The target was a bacterial glyoxalase/bleomycin resistance protein/dioxygenase.

Target sequence: MELGQFSVGLKVKDIIKSKEFYETLGFIIDPKCGSIADKWLVLEKGTTVIGLFEGMFEANILTFNPPDVRAIEKHLKDNGIAFDTPTQGDSGPTHCVLKDPDDNSIMFDQF

Starting nanobody, numbered sequentially like the target: QVQLAETGGGLVQPGGARTLSCAASESISNFLFMGWYRQAPGKPRELVAEIAASGRTTYGDSLKGRFTISRDNAANTVNLQMNNLAPEDTALYYCNALILKGGDWHDYWGQGTQVTVSS

Predicted complex (target, then binder):
């Protein structure tokens, strides 16, 4: 069962300050996703991906981009784990979301 | 509680075009995803198009190129331009939004608007 690329979306108070902080660590803005005007940025360094958002969500988001989100959903359901929003349809891009036991927000997002 | 209202459905001839609009009762700049699903009789509901908070668009596998999703944050609407419609596009089209509010996931659905392409 492959979870895919991981990224964390971080709730920040000042997206410009946070951008500068992570750029100092060698992260590079992905210009195809988000903008300062939208209060959303995606930063990458090697395989590490961090999202920054200011004001739109009240919690950090753990995101995985699996090749087969429906297989993950089935496995977790078979082990008694419920989803807040399930996948849709039998094939193609979809997502599902839940919280872990400590109420950390998790999204599985298949492109 | 977010309310989603679809407009723009109706009858269309093969090869025709139609724009669907979804109006939200709250600011859509705070939505993680907003977009369109459809369901034809006897078939499962499927993704048509969605736009993420980041601006990333995703389309159902056979629909890219014919269908275009766009977002107007000032109007609180998401629009679906459908071109070159065929009878297989006949379905009930639903607006959907996913948000993370108050520490909880909330998934909202509109009532749907029917698009019927005459054979």

All structures were computed, and every statement about binding is a prediction drawn from a modeled interface rather than a measurement.

In trial 1, the p.Phe31Leu/p.Gly102Asp/p.Trp105Tyr substitutions greatly reduced predicted affinity. The variant could not be placed reliably on the target. In the starting binder, Phe31 in CDR1 grazed target Phe57, and the backbone of Gly102 in CDR3 hydrogen-bonded to target Glu58. Binder Trp105 lay against target Ile61, Asp84, Val97, Leu98 and Ser105. A smaller ring there, or a new acid beside target Glu58, could have hurt, but the mutations were not separated. The starting design remained the current lead.

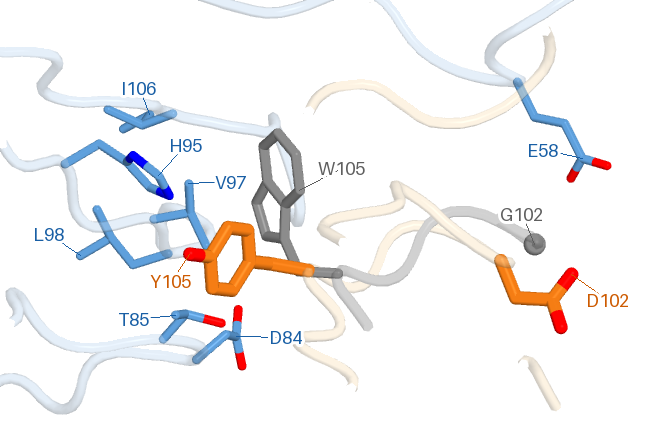
Binder p.Trp105Tyr/p.Gly102Asp overlaid on the earlier pose, with old side chains in gray, new ones in orange and target residues, including Glu58, Asp84 and Val97, in blue. Throughout, dashed lines are the polar contacts of just the one model drawn; the text counts only contacts that most of the models share.

Trial 2 made p.Leu100Phe in CDR3, and the predicted consequence was preserved binding. The leucine had touched target Phe57, Ala59, Ile61 and Ser105, whereas the ring rested on Glu58 and Ala59. Binder Glu50 gained a hydrogen bond to target His95, but binder Trp105 lost its bond to the backbone of target Leu98. Gains and losses apparently balanced, and the mutation was not kept.

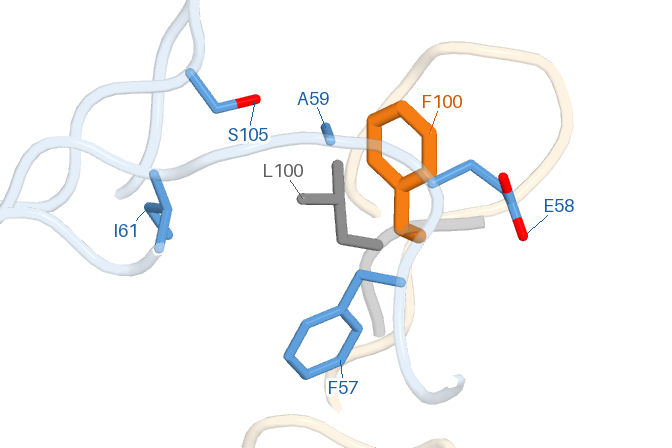
Binder p.Leu100Phe with target Phe57, Glu58, Ala59 and Ile61.

In trial 3, p.Ser29Phe/p.Arg56Met/p.Leu100Arg in the binder was expected to lower affinity sharply. No dependable pose emerged. Binder Ser29 had only brushed target Met56, while Arg56 in CDR2 had formed a salt bridge with target Asp109. The set removed that charge pair and put a charge into the largely nonpolar site of binder Leu100. Either might have contributed, and the set was dropped.

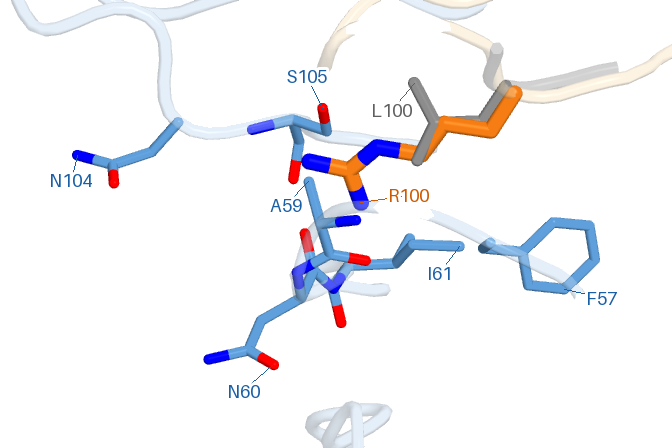
Binder p.Leu100Arg overlaid on the earlier pose, near target Phe57, Ala59 and Ile61.

The p.Leu32Phe/p.Asp104Arg substitutions of trial 4 greatly reduced predicted affinity. Phe32 in CDR1 kept the leucine's contacts with target Phe57 and Met107 and added Ile61. In CDR3, Arg104 gave up the aspartate's salt bridge to target Lys99 and made only glancing contacts. Binder Leu100 also lost target Ala59 and Ser105, suggesting that the loop sat less well. Neither mutation was retained.

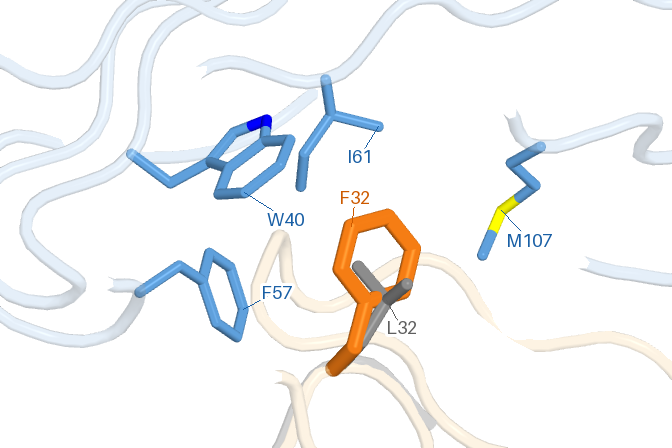
Binder p.Leu32Phe with target Trp40, Phe57, Ile61 and Met107.

Trial 5 introduced p.Ser54Pro/p.Thr58Asn in CDR2, with strengthened binding as the predicted consequence. Pro54 kept the serine's backbone hydrogen bond to target Gly34 and its contact with Trp40, and also reached Cys33. Binder Asn58 lay against target Pro93, as the threonine had. Proline may have added nonpolar contact while stiffening the loop, although its share was not isolated. This variant became the current lead.

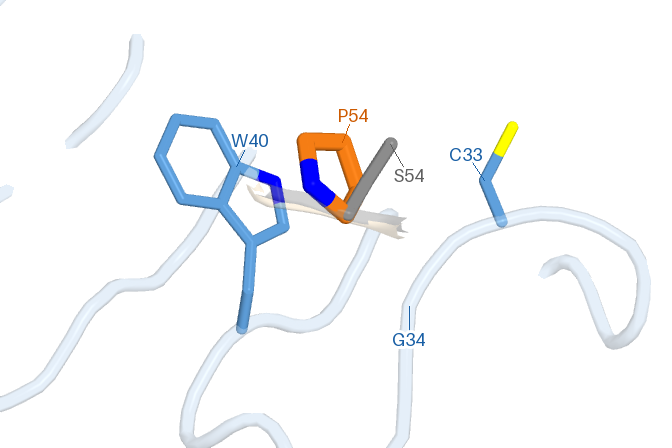
Binder p.Ser54Pro with target Cys33, Gly34 and Trp40.

In trial 6, p.Leu100Tyr in the binder was expected to raise affinity. The tyrosine lay along target Phe57, Glu58 and Ala59, giving up Ile61 and Ser105. Binder Glu50 gained a hydrogen bond to target His95, though close to the like-charged Asp109, and framework Arg71 formed a salt bridge with target Asp38. Unlike phenylalanine in the earlier background, tyrosine held on to target Phe57, and its polar tip may suit this partly polar edge. It joined the current lead.

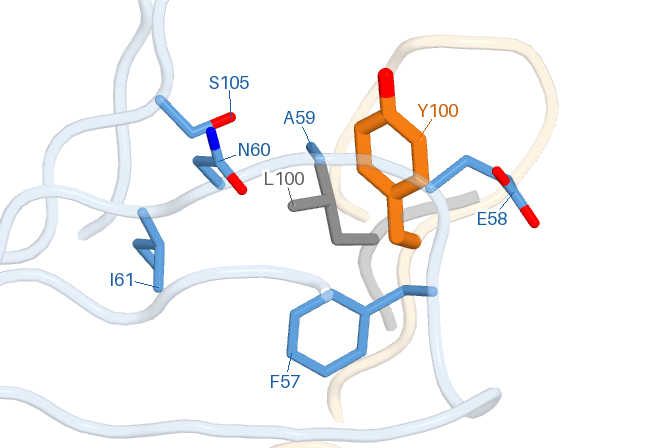
Binder p.Leu100Tyr with target Phe57, Glu58 and Ala59.

The p.Asp104Arg substitution, made alone in trial 7, was neutral with respect to predicted affinity. Binder Asp104 had paired with target Lys99 while sitting near the like-charged Asp84. Arginine paired with Asp84 instead. With oppositely charged target residues flanking it, this position could apparently use either charge. The current lead was unchanged.

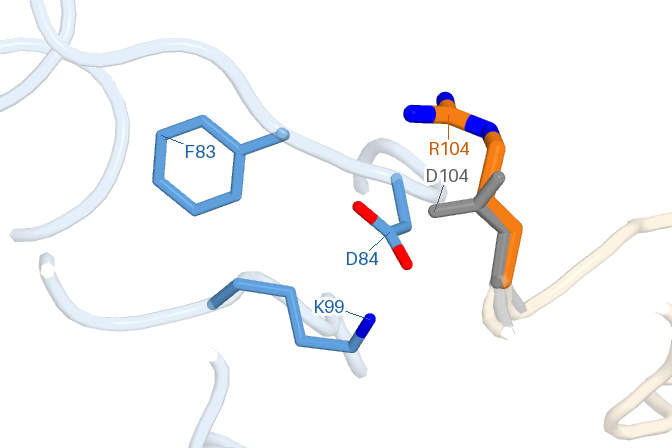
Binder p.Asp104Arg with target Phe83, Asp84 and Lys99.

Trial 8 made p.Ile28Val in CDR1, and the modeled consequence was preserved binding. Neither side chain touched the target consistently, so losing a methyl group presumably mattered little. The mutation was not carried forward.

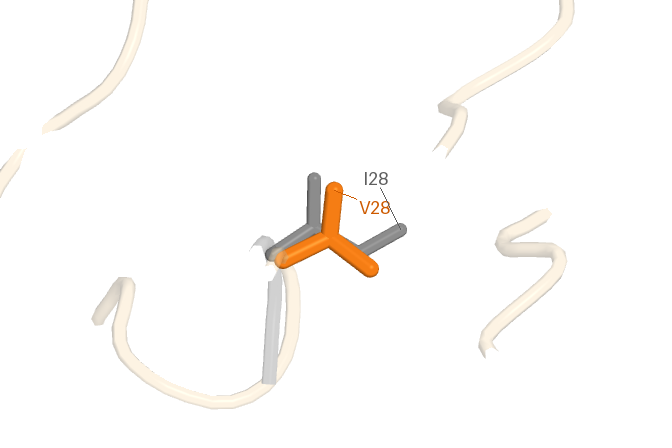
Binder p.Ile28Val, with no target residue near enough to be drawn.

In trial 9, p.Ser29Phe/p.Leu32Phe/p.Asp104Arg in the binder was expected to lower affinity. Phe29 spread over target Lys39, Gly55 and Met56, Phe32 again reached target Ile61, and Arg104 paired with target Asp84. However, the binder lost the bond from Glu50 to target His95 and the bridge from Arg71 to target Asp38. Since p.Asp104Arg alone had been neutral, the added bulk in CDR1 was the likelier cause. The set was discarded.

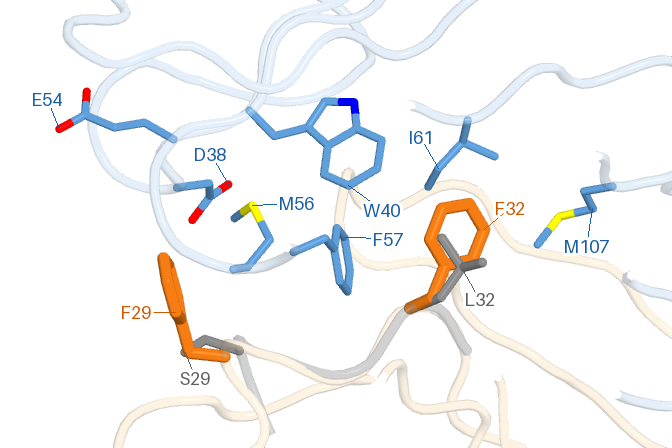
Binder p.Leu32Phe/p.Ser29Phe with target Trp40, Met56, Phe57, Ile61 and Met107.

The p.Glu50Asn/p.Tyr100Arg/p.Gly103Leu substitutions of trial 10 greatly reduced predicted affinity. Modeling gave no trustworthy complex. The set altered the binder's CDR2 partner for target His95, removed the ring beside target Phe57, and added bulk to a CDR3 glycine whose backbone had hydrogen-bonded to target Lys99. Arginine at binder position 100 had now appeared in two such variants, though never alone. The current lead stood.

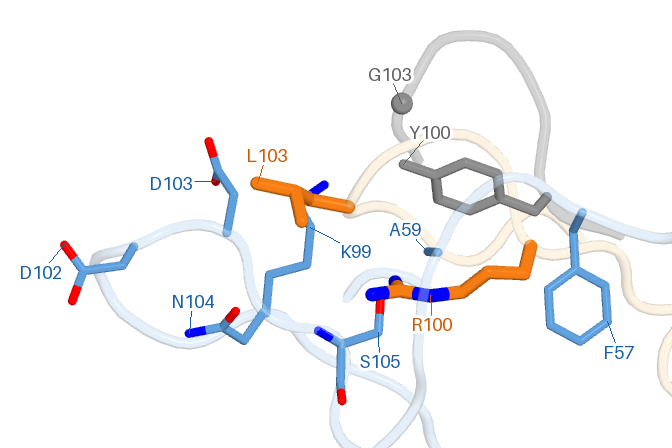
Binder p.Tyr100Arg/p.Gly103Leu overlaid on the earlier pose, near target Phe57, Ala59 and Lys99.

Trial 11 made p.Trp105Asn, and the predicted consequence was greatly weakened binding. The variant found no convincing position on the target. In the current lead, the tryptophan covered target Phe57, Ile61 and Val97 and hydrogen-bonded to target Asp84 and Ser105. A small polar amide probably could not replace that broad nonpolar surface, so the tryptophan stayed.

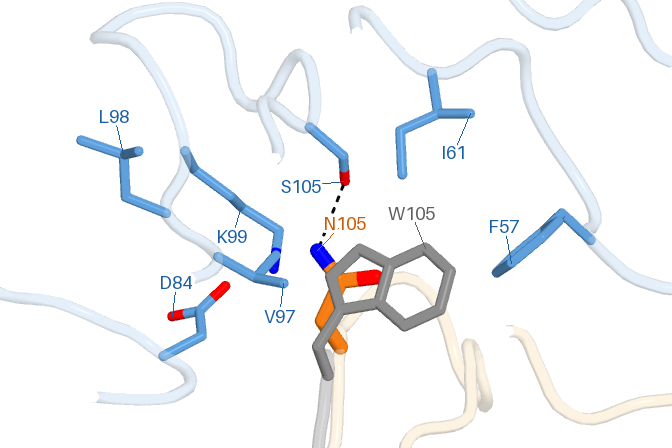
Binder p.Trp105Asn with target Phe57, Ile61, Asp84, Val97 and Ser105.

In trial 12, p.Glu50Asn in the binder was expected to leave affinity intact. Asparagine lost the hydrogen bond to target His95 but also removed the charge near target Asp109, and these effects may have canceled. The result pointed to the other mutations in trial 10 as the likelier source of that loss. Binder Glu50 was retained.

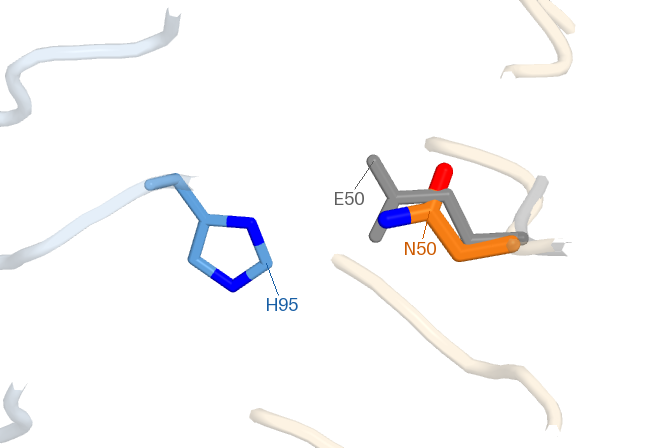
Binder p.Glu50Asn with target His95.

The p.Arg56Tyr substitution of trial 13 was neutral with respect to predicted affinity. Tyrosine replaced the salt bridge to target Asp109 with a hydrogen bond, kept contact with target Phe111 and also touched Cys33. A long side chain able to donate a hydrogen bond thus seemed sufficient, even without a charge. The current lead kept its arginine.

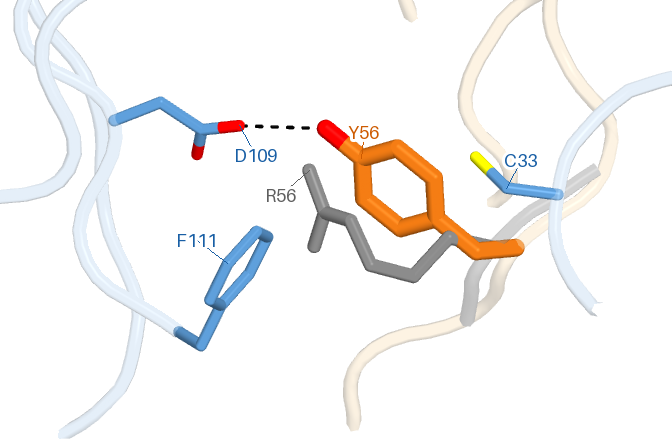
Binder p.Arg56Tyr with target Cys33, Asp109 and Phe111.

Trial 14 made p.Trp105His, with greatly weakened binding as the computed consequence. Histidine hydrogen-bonded to target Asp84 and still touched Val97 and Ser105, but it lost Phe57, Ile61 and the hydrogen bond to Ser105. Binder Glu50 also let go of target His95. Together with the asparagine result, this suggested that the site needed the size and nonpolar face of an indole. The mutation was dropped.

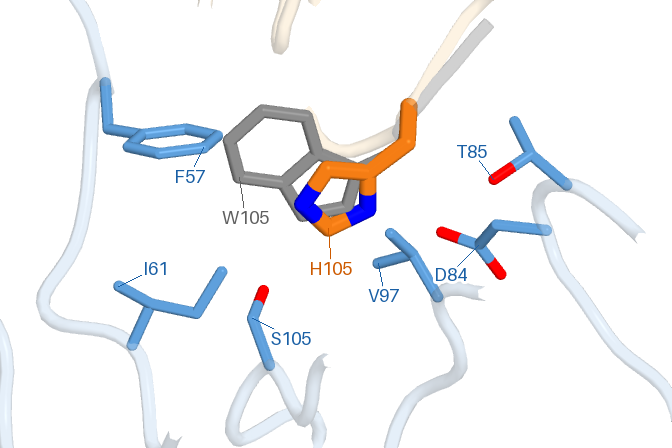
Binder p.Trp105His with target Phe57, Ile61, Asp84 and Val97.

In trial 15, p.Tyr59Lys/p.Asp107Arg in the binder was expected to lower affinity. Lys59 in CDR2, like the tyrosine, only skimmed target Pro93. In CDR3, Arg107 left the aspartate's contact with target Thr85 and reached Gln88 and His95. It hydrogen-bonded to that histidine while binder Glu50 ceased to do so. These exchanges did not clearly explain the loss, and the pair was set aside.

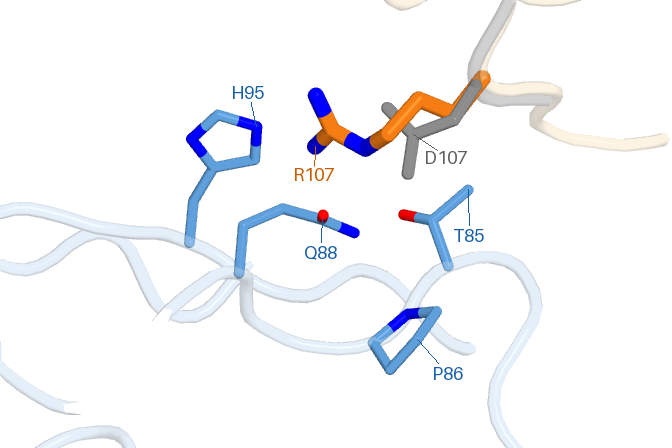
Binder p.Asp107Arg with target Thr85, Gln88 and His95.

The p.Tyr59Phe/p.Ile99Thr/p.Asp104Arg substitutions of trial 16 enhanced predicted affinity. Binder Phe59 stayed at the fringe of target Pro93. Thr99 in CDR3 lightly touched target Met56 and Phe57, where isoleucine had made no consistent contact, and Arg104 lay against target Asp84 in a salt bridge. Binder Leu32 gained target Ile61, and binder Glu50 no longer sat close to target Asp109. Because the arginine alone had been neutral, the gain seemed to need at least one of its companions. All three entered the current lead.

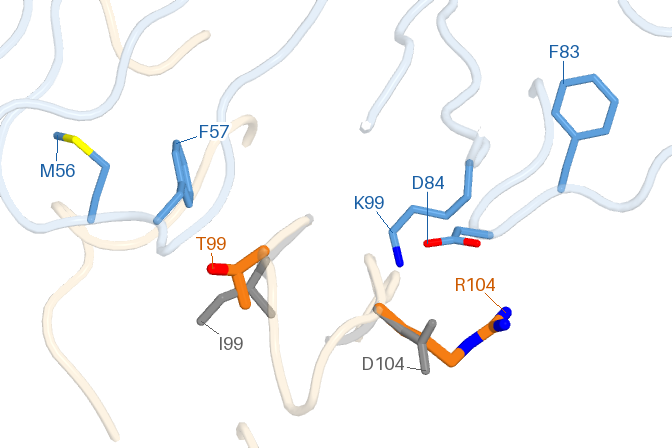
Binder p.Asp104Arg/p.Ile99Thr with target Met56, Phe57, Asp84 and Lys99.

Trial 17 made p.Leu98Gln in CDR3, and the predicted consequence was greatly weakened binding. The complex could not be modeled with confidence. The leucine had rested against target Thr85, near Val97. That modest contact hardly explained so large a loss, but a polar amide may have been poorly accommodated there or may have unsettled the loop. The leucine stayed.

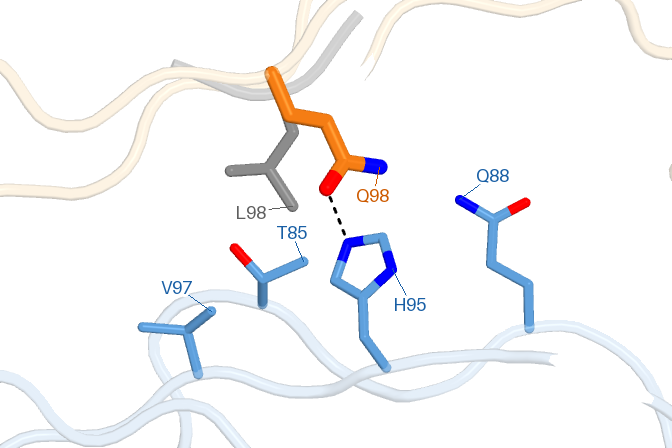
Binder p.Leu98Gln with target Thr85, Gln88, His95 and Val97.

In trial 18, p.Phe33Ile/p.Ala53Phe/p.Phe59Ser in the binder was expected to lower affinity sharply. Ile33 in CDR1 still touched target His95 and Met107, and Phe53 in CDR2 still touched target Trp40, while Ser59 lost its light contact with target Pro93. Elsewhere, binder Leu32 lost target Ile61, and binder Glu50 lost target His95 and again approached Asp109. Shrinking one interface residue while enlarging another may have shifted the fit, but no single mutation could be blamed. The set was not kept.

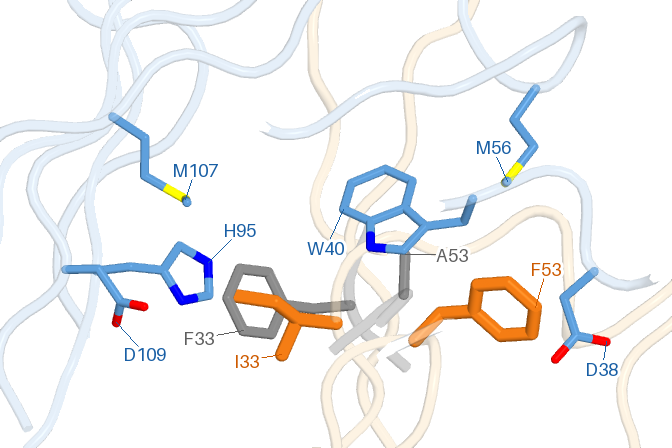
Binder p.Ala53Phe/p.Phe33Ile with target Trp40, His95 and Met107.

The best design came from trial 16 and carried p.Ser54Pro/p.Thr58Asn/p.Tyr59Phe/p.Ile99Thr/p.Leu100Tyr/p.Asp104Arg. Its interface was modeled with confidence, and its predicted binding was far stronger than that of the starting nanobody.

Final sequence: QVQLAETGGGLVQPGGARTLSCAASESISNFLFMGWYRQAPGKPRELVAEIAAPGRTNFGDSLKGRFTISRDNAANTVNLQMNNLAPEDTALYYCNALTYKGGRWHDYWGQGTQVTVSS

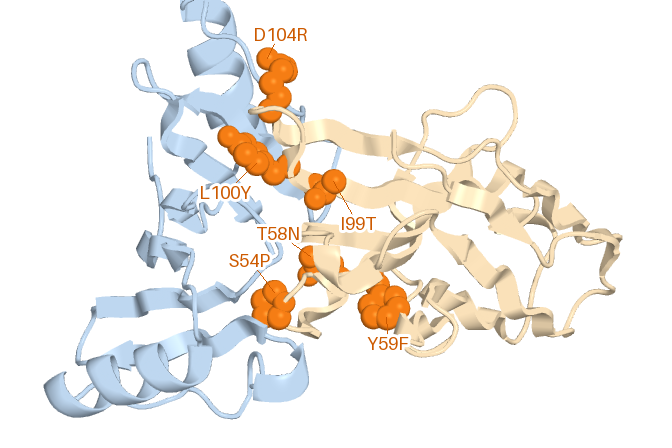
The final complex, with the target in pale blue, the binder in pale orange and side chains that differ from the start as orange spheres.

Overall, the predictions favored close nonpolar coverage of target Trp40, Phe57, Ile61, Val97 and Met107. The clearest requirements in the binder were the large indole of Trp105 and the nonpolar Leu98, since every single mutation at either position caused a large predicted loss. Tyrosine was preferred at binder position 100, along target Phe57 to Ala59. The favored designs also kept Leu32 and Phe33 against target Met107, with a small Ala53 and Pro54 against target Trp40, although these were only ever changed in combinations.

The polar positions were more forgiving. Binder position 56 accepted arginine or tyrosine as a donor to target Asp109, and position 50 accepted glutamate or asparagine. Position 104 accepted either charge, with arginine favored in the company of Phe59 and Thr99. The predictions argued most firmly against smaller or more polar residues at binder position 105 and against glutamine at 98. On the weaker evidence of combined mutations, they also disfavored arginine at 100, added bulk at 29, 32 or 53, replacing the CDR3 glycines at 102 and 103, and pairing Lys59 with Arg107.